# Designing a minibinder against a DUF6573 family protein

The starting design is a 74-residue minibinder with three helices and a trailing loop. Its first two helices rest against a helical face of the target, a DUF6573 family protein from Ralstonia pickettii, while the loop reaches into a hydrophobic patch alongside. Every structure and every verdict on binding here comes from computation, not measurement.

Target sequence: MQGDLFPKEFRQSVETTLCVGESRAKQIADRVLVPVSEALSRECAFKVPVALSSAAWEECVEWAEATTQEALWGVLFAALGAIRGMDRKTDSADFEVQRVASAEASASPVRLKVIVGPGDKREPVLTIYLADEV

Starting binder sequence: GEEEREELKERYRELKRKEWEVLKAAEGDRPEARKAVREFSEIFQELIEEHPEMREIIKEEDPKAFLLSSPYVQ

Here is the predicted structure of the unmutated complex.
Amino acid sequence: MQGDLFPKEFRQSVETTLCVGESRAKQIADRVLVPVSEALSRECAFKVPVALSSAAWEECVEWAEATTQEALWGVLFAALGAIRGMDRKTDSADFEVQRVASAEASASPVRLKVIVGPGDKREPVLTIYLADEV
Amino acid sequence: GEEEREELKERYRELKRKEWEVLKAAEGDRPEARKAVREFSEIFQELIEEHPEMREIIKEEDPKAFLLSSPYVQ
């Protein structure tokens, strides 16, 4: 892996004639990734595009007792903390959020991982997954 | 000179440390955390405007800063 956060054009050769690429745009269109609005990501001081995997979205954002925006903001704020703690040698960080239980009132931690990687134009992008998903 | 550059590095480290303390203290309080993010973003932008060499210092001290309210990400 690289010592720098992100080389300007570090990519595996992304396609062969026989492979169907899984572009970020296609992943968003297929709802494999759920993009965060630019306005909300800027509230959390992100300067690059941010998305959550559908699994992370379902576990942490789409659940019965909290508004979607409050829960999403909480995930982004926790990711902000995780990114500020990354060193030069890493491109991912594990973190946790507390998921408020439904009527049971038990909070439960959900382990997440935020990853810095290239977008479709090789720009830096952030994706948040469940930690065991990747 | 070199002493001035080292003072700026220490200034940056102190600001980053303080920012983190404020953000951690505001965990669970979205309005307060949002305010802190905005205020520290402004502080860092002013620092860079006053000291153009801060861009290189930030790249050295905080290689992930371009993901956040860092002026060299653009």

Binder Glu19 and Arg30 form salt bridges with target Arg84 and Glu43, respectively, and binder Leu67 and Leu68 fill the patch. Each variant changes the binder and is compared with the reference, the best design so far.

## 1. K64R/L67V

Is K64R/L67V a neutral change for predicted binding? No, it is strongly detrimental. In the reference loop, Lys64 hydrogen-bonds to the target backbone, and Leu67 nestles against target Val48, Ile83, Val116 and Leu126. The variant cannot be placed reliably. Valine may be too short for this patch, though either change could be responsible.

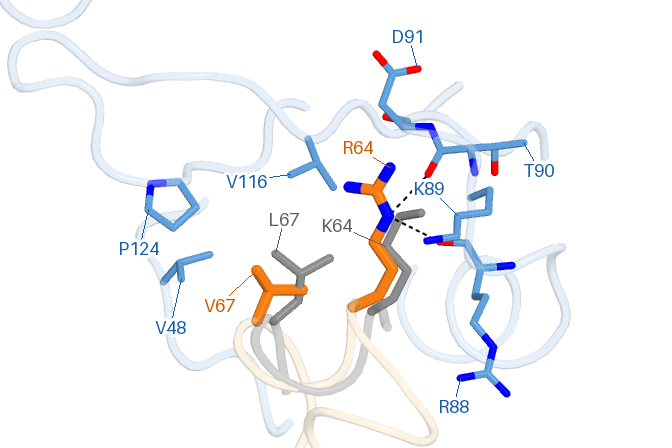
K64R/L67V near target Val48, Thr90 and Val116, with old side chains in gray, new ones in orange and target residues in blue. These views use one predicted model apiece and draw its polar contacts as dashes; the discussion ignores those that don't recur across predictions.

## 2. W20L

Is the W20L variant expected to keep, gain or lose binding? It is likely to gain. In helix 1, Trp20 lies on target Gly81 and Arg84; leucine keeps both and adds Gly85. Binder Lys16 and Glu19 now pack against that arginine, and binder Leu23 reaches target Leu80. The smaller side chain probably lets the helices fit more snugly. This variant becomes the reference.

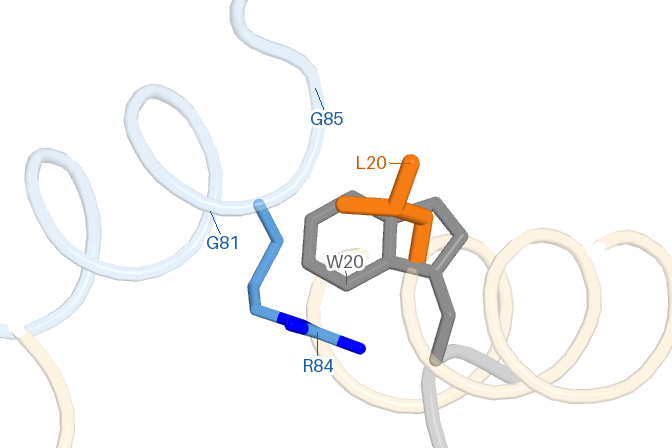
W20L beside target Gly81, Arg84 and Gly85.

## 3. E19V/F44Y

Is predicted binding diminished in the E19V/F44Y variant? Yes, greatly, and no dependable pose emerges. Valine cannot reproduce the salt bridge from Glu19 in helix 1 to target Arg84, which Phe44 in helix 2 only grazes. The lost charge is the likelier cause, but it is not tested alone.

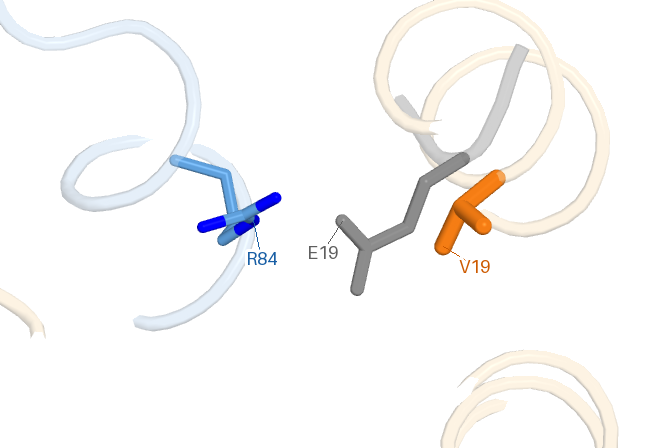
E19V beside target Arg84, overlaid on the reference pose.

## 4. L23I

Does L23I make a better predicted binder? No, a much worse one. Isoleucine meets target Phe77 and Leu80 just as leucine does, and only the packing of binder Lys16 on target Arg84 disappears. These contacts hardly explain so large a drop; branching next to the backbone may sit poorly in helix 1.

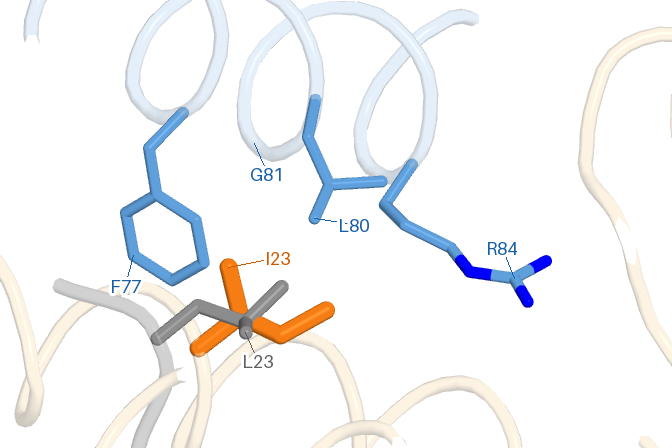
L23I beside target Phe77 and Leu80.

## 5. F66M/L68F

Is F66M/L68F neutral as far as predicted binding goes? Yes, roughly. In the loop, Met66 takes over the contact of Phe66 with target Pro124. Phe68 keeps leucine's partners, target Phe46, Leu80, Ile83 and Arg84, and adds Ala45. Both sites seem to accept another sizeable hydrophobic residue, but the reference stays.

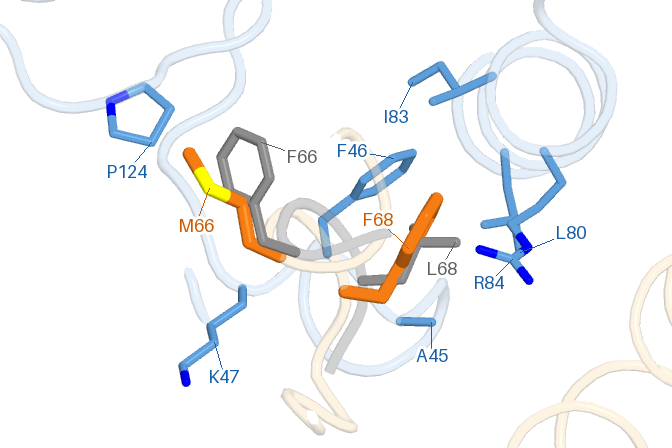
F66M/L68F among target Ala45, Phe46, Ile83 and Pro124.

## 6. A33G/F66P

Should we expect A33G/F66P to keep, gain or lose binding? It is likely to lose a great deal, and its placement is uncertain. In the reference, Ala33 in helix 2 touches target Trp73 and Phe77, and Phe66 covers target Pro124. Proline may distort the loop by restricting its backbone, though this pair cannot separate the two effects.

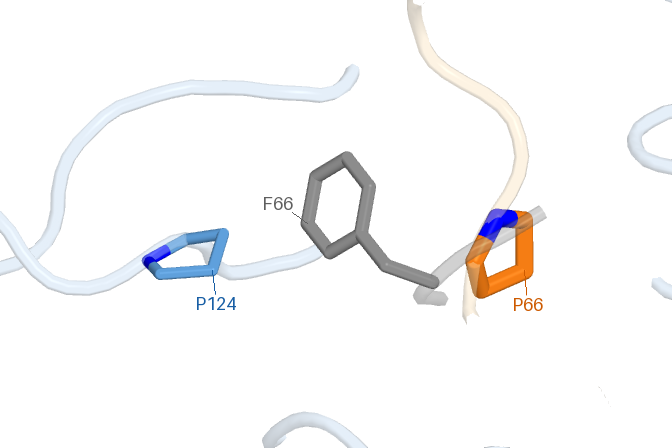
F66P beside target Pro124, overlaid on the reference pose.

## 7. R30Y

Does computed binding fall in the R30Y variant? Yes, sharply, leaving no trustworthy pose. Arg30 in helix 2 forms salt bridges with target Glu43 and Glu70 while lying against Trp73. Tyrosine could pack on a ring but cannot balance two acids, which suggests that the charge matters.

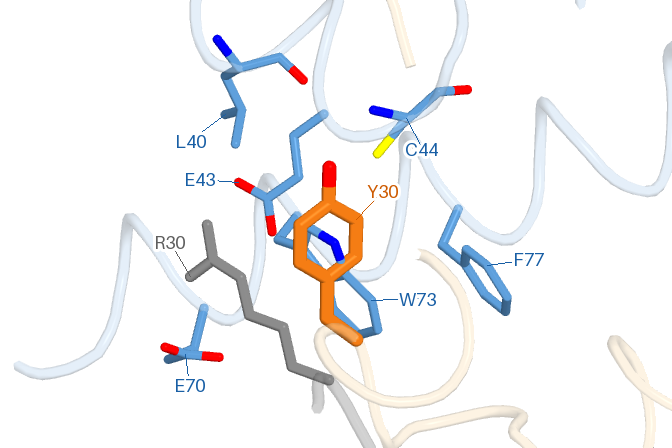
R30Y near target Glu43, Glu70 and Trp73, overlaid on the reference pose.

## 8. Y12E/L67W

Is Y12E/L67W predicted to improve the binder? No, it makes it far worse, with no clear docking position. Tyr12 only skims target Arg84, whereas Leu67 fits against target Val48, Val116 and Leu126 and pairs its backbone with Lys47. Tryptophan may be too bulky there, although Y12E could contribute.

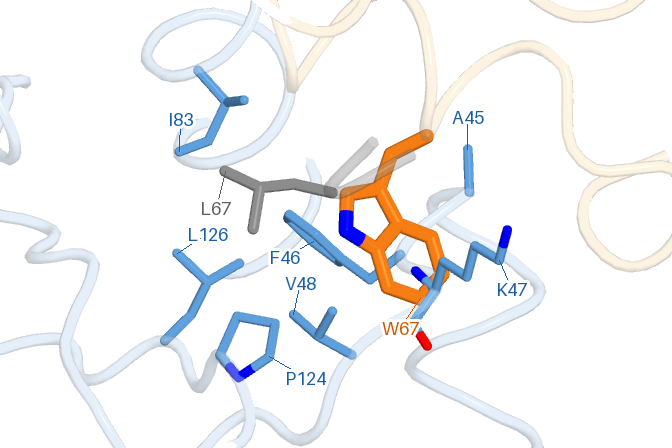
L67W near target Lys47, Val48 and Leu126, overlaid on the reference pose.

## 9. A33T

Is A33T a neutral change in the model? No, it is very detrimental. Threonine fails to hold alanine's contacts with target Trp73 and Phe77. Binder Asp29 meets that tryptophan instead, binder Arg30 loses its bridge to target Glu43, and packing on target Arg84 thins. The larger, branched residue probably pushes helix 2 out of place.

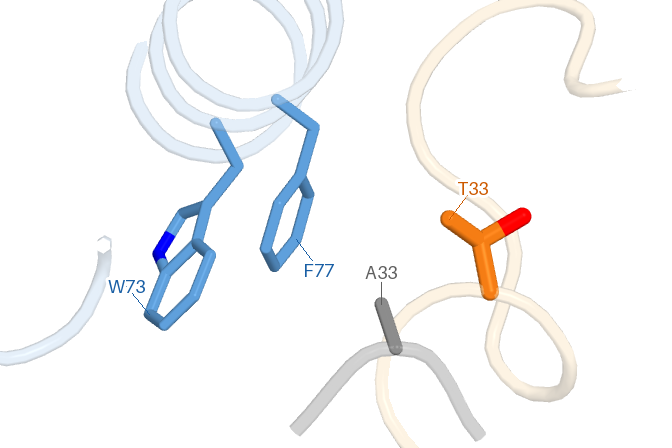
A33T beside target Trp73 and Phe77.

## 10. R30K/L67D

Which way is binding expected to move with R30K/L67D? Steeply down, and the pose is unresolved. Lysine keeps the charge with which Arg30 engages target Glu43 and Glu70, but lacks its broad, flat tip. Aspartate brings a charge to the greasy site of Leu67, plausibly the greater cost.

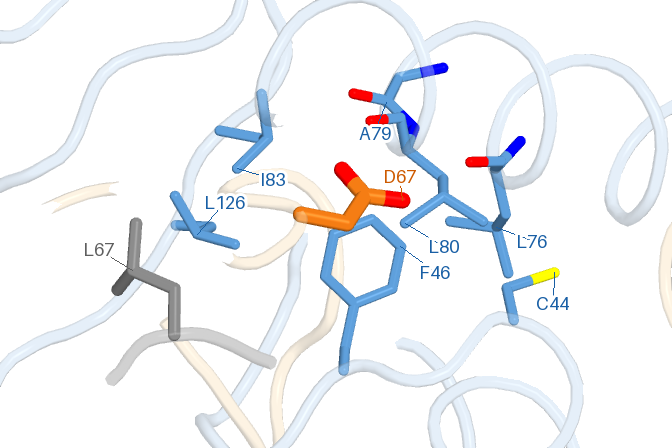
L67D near target Phe46, Ile83 and Leu126, overlaid on the reference pose.

## 11. E19Q/L68E

Is modelled binding diminished in E19Q/L68E? Yes, severely; no convincing complex forms. Glutamine removes the charge that pairs Glu19 with target Arg84, and glutamate puts one where Leu68 meets target Phe46, Leu80 and Ile83. Either could do the damage.

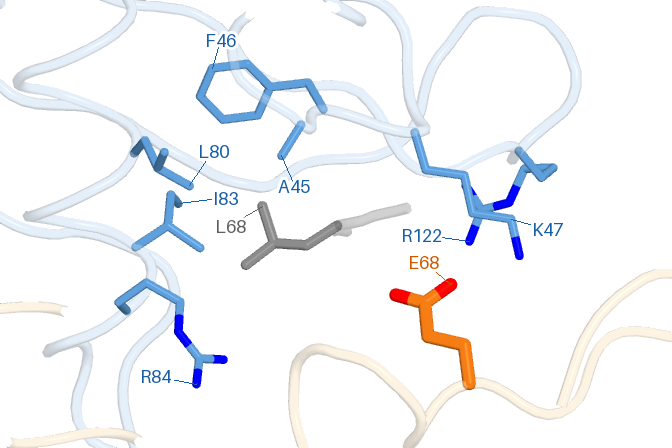
L68E near target Phe46, Leu80 and Ile83, overlaid on the reference pose.

## 12. L20M/E27R

Does L20M/E27R yield a better predicted binder? No, a far poorer one that cannot be positioned with confidence. Methionine is more flexible than the leucine lying over target Gly81, Arg84 and Gly85. Arginine reverses the charge of Glu27, a loop residue that just brushes target Phe77 and Glu96. The contacts single out neither change.

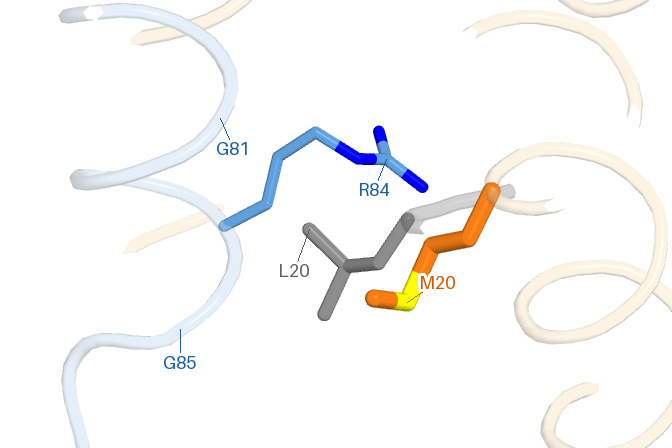
L20M beside target Gly81, Arg84 and Gly85.

## 13. L23V

Does L23V leave predicted binding as it is? No, it is highly detrimental, and the pose becomes unreliable. Valine is shorter than the leucine that reaches target Phe77 and Leu80, and it branches early, like isoleucine. Together the two results suggest that shape matters here as well as hydrophobicity.

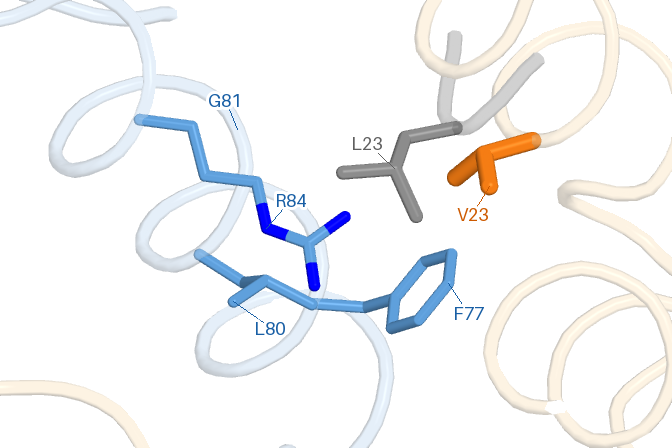
L23V beside target Phe77 and Leu80.

## 14. L23N/E61Q

Is L23N/E61Q likely to keep, gain or lose binding? It is predicted to lose heavily, with no settled pose. Asparagine offers a polar amide where Leu23 meets target Phe77 and Leu80. Glu61 in helix 3 has only a glancing contact with target Arg88, so position 23 is the stronger suspect.

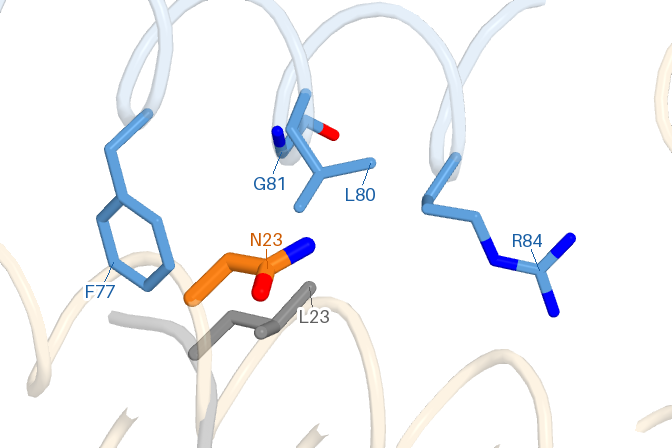
L23N near target Phe77 and Leu80, overlaid on the reference pose.

## 15. K16D/A33G

Is predicted binding diminished in the K16D/A33G variant? No, it is greatly enhanced. In helix 1, Lys16 lies against the like-charged target Arg84 and bonds to its backbone; aspartate forms a salt bridge instead. Gly33 keeps only a faint touch on target Trp73 and Phe77. The loop also slips, with Leu68 replacing Leu67 as the backbone partner of target Lys47.

The new charge pairing is a plausible cause, but neither change is isolated. Glycine is evidently tolerated here, which points toward proline as the problem in variant 6. Both changes enter the reference.

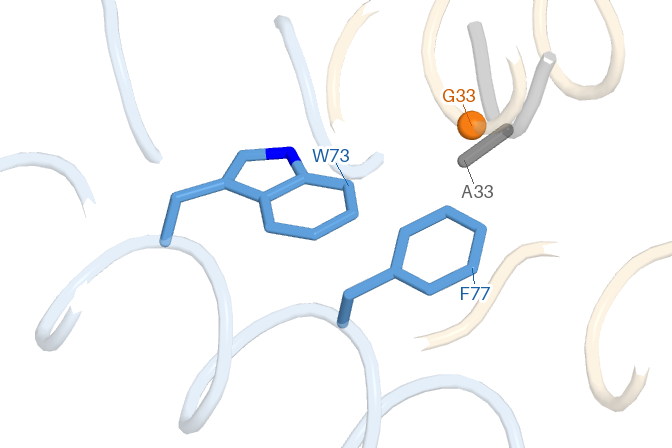
A33G beside target Trp73 and Phe77.

## 16. K64H/L68F

Does K64H/L68F make this a better predicted binder? Yes, it does. Like lysine, His64 touches target Met86 and bonds to the backbone of Thr90, but it trades a hydrogen bond to Arg88 for packing. Residue 68 leaves target Val48, Val116 and Leu126 and returns to Phe46, Leu80 and Arg84, adding Ala45. Binder Asp62 also gains a bridge to target Arg84.

The rings may seat the loop better, but the earlier variant with L68F was neutral, so the credit stays shared. This becomes the reference.

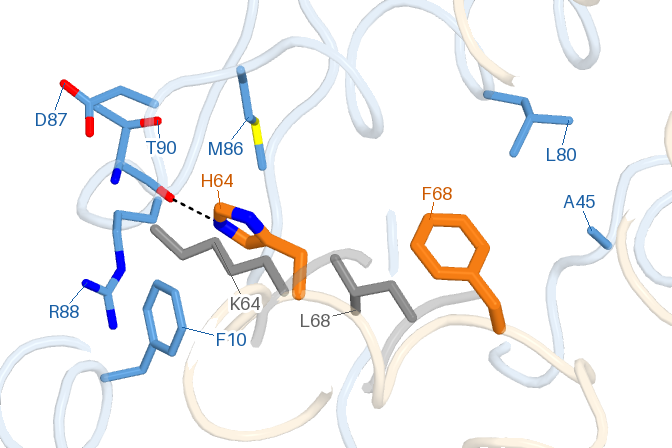
K64H/L68F among target Ala45, Leu80, Met86, Arg88 and Thr90.

## 17. E60R

Is E60R neutral for computed binding? No, it is detrimental. Neither residue makes a lasting target contact from this spot in helix 3, so the contacts give no explanation. Longer-range repulsion from target arginines is one possibility.

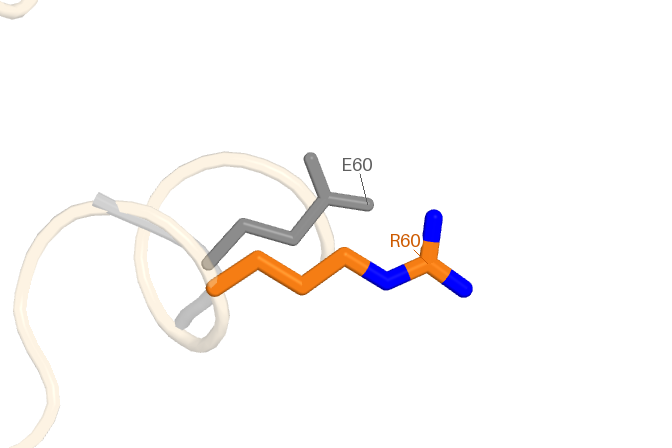
E60R, with no target residue close enough to be drawn.

## 18. S69Y

Is the S69Y variant expected to keep, gain or lose binding? It is likely to keep it. In the loop, Ser69 hydrogen-bonds to the backbone of target Ala45 and leans on Lys47. Tyrosine gives these up for a hydrogen bond to target Arg84, which binder Leu23 now also touches. The exchange appears even, and the reference stays.

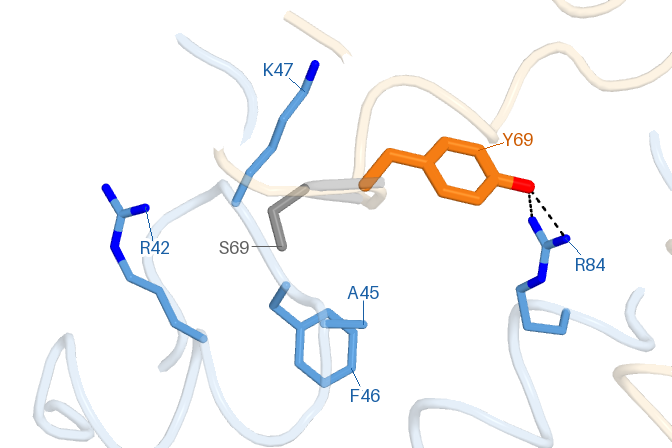
S69Y near target Ala45, Lys47 and Arg84.

## 19. F66V

Is predicted binding diminished in the F66V variant? Yes, it is. Phe66 rests on target Pro124, while valine only grazes target Lys47 and Val48. Since methionine preserves the proline contact in variant 5, reach probably matters more than aromaticity.

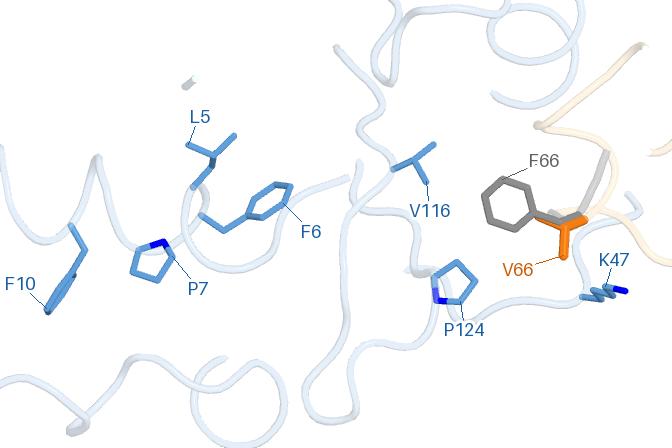
F66V near target Lys47, Val116 and Pro124.

## The final design

The best design is variant 16, carrying K16D/W20L/A33G/K64H/L68F. It is predicted to bind far better than the start, and its interface is modelled with confidence.

Final binder sequence: GEEEREELKERYRELDRKELEVLKAAEGDRPEGRKAVREFSEIFQELIEEHPEMREIIKEEDPHAFLFSSPYVQ

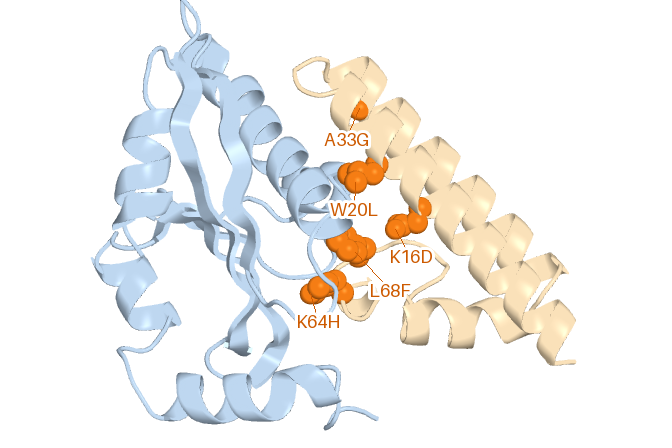
The final complex, with the target in pale blue, the binder in pale orange and the changed side chains as orange spheres.

## What this target wants

Along the helices, the predictions favor leucine at binder position 20, over target Gly81 and Gly85, and at 23, against target Phe77 and Leu80. They favor Arg30 between target Glu43 and Glu70, with a tiny residue at 33. Acids suit the surroundings of target Arg84: binder Glu19 and Asp62 bridge to it in the final model. Asp16 arrives with the largest gain, although its own bridge does not persist.

In the loop, they favor His64 together with Phe68, a long hydrophobic residue at 66, and Leu67 against target Val48, Val116 and Leu126. Position 69 accepts serine or tyrosine.

They disfavor isoleucine or valine at 23, tyrosine at 30, threonine at 33, arginine at 60 and valine at 66. Less certainly, because the evidence comes from paired changes, they argue against removing the charge at 19, placing proline at 66, resizing Leu67 or putting acids at 67 and 68.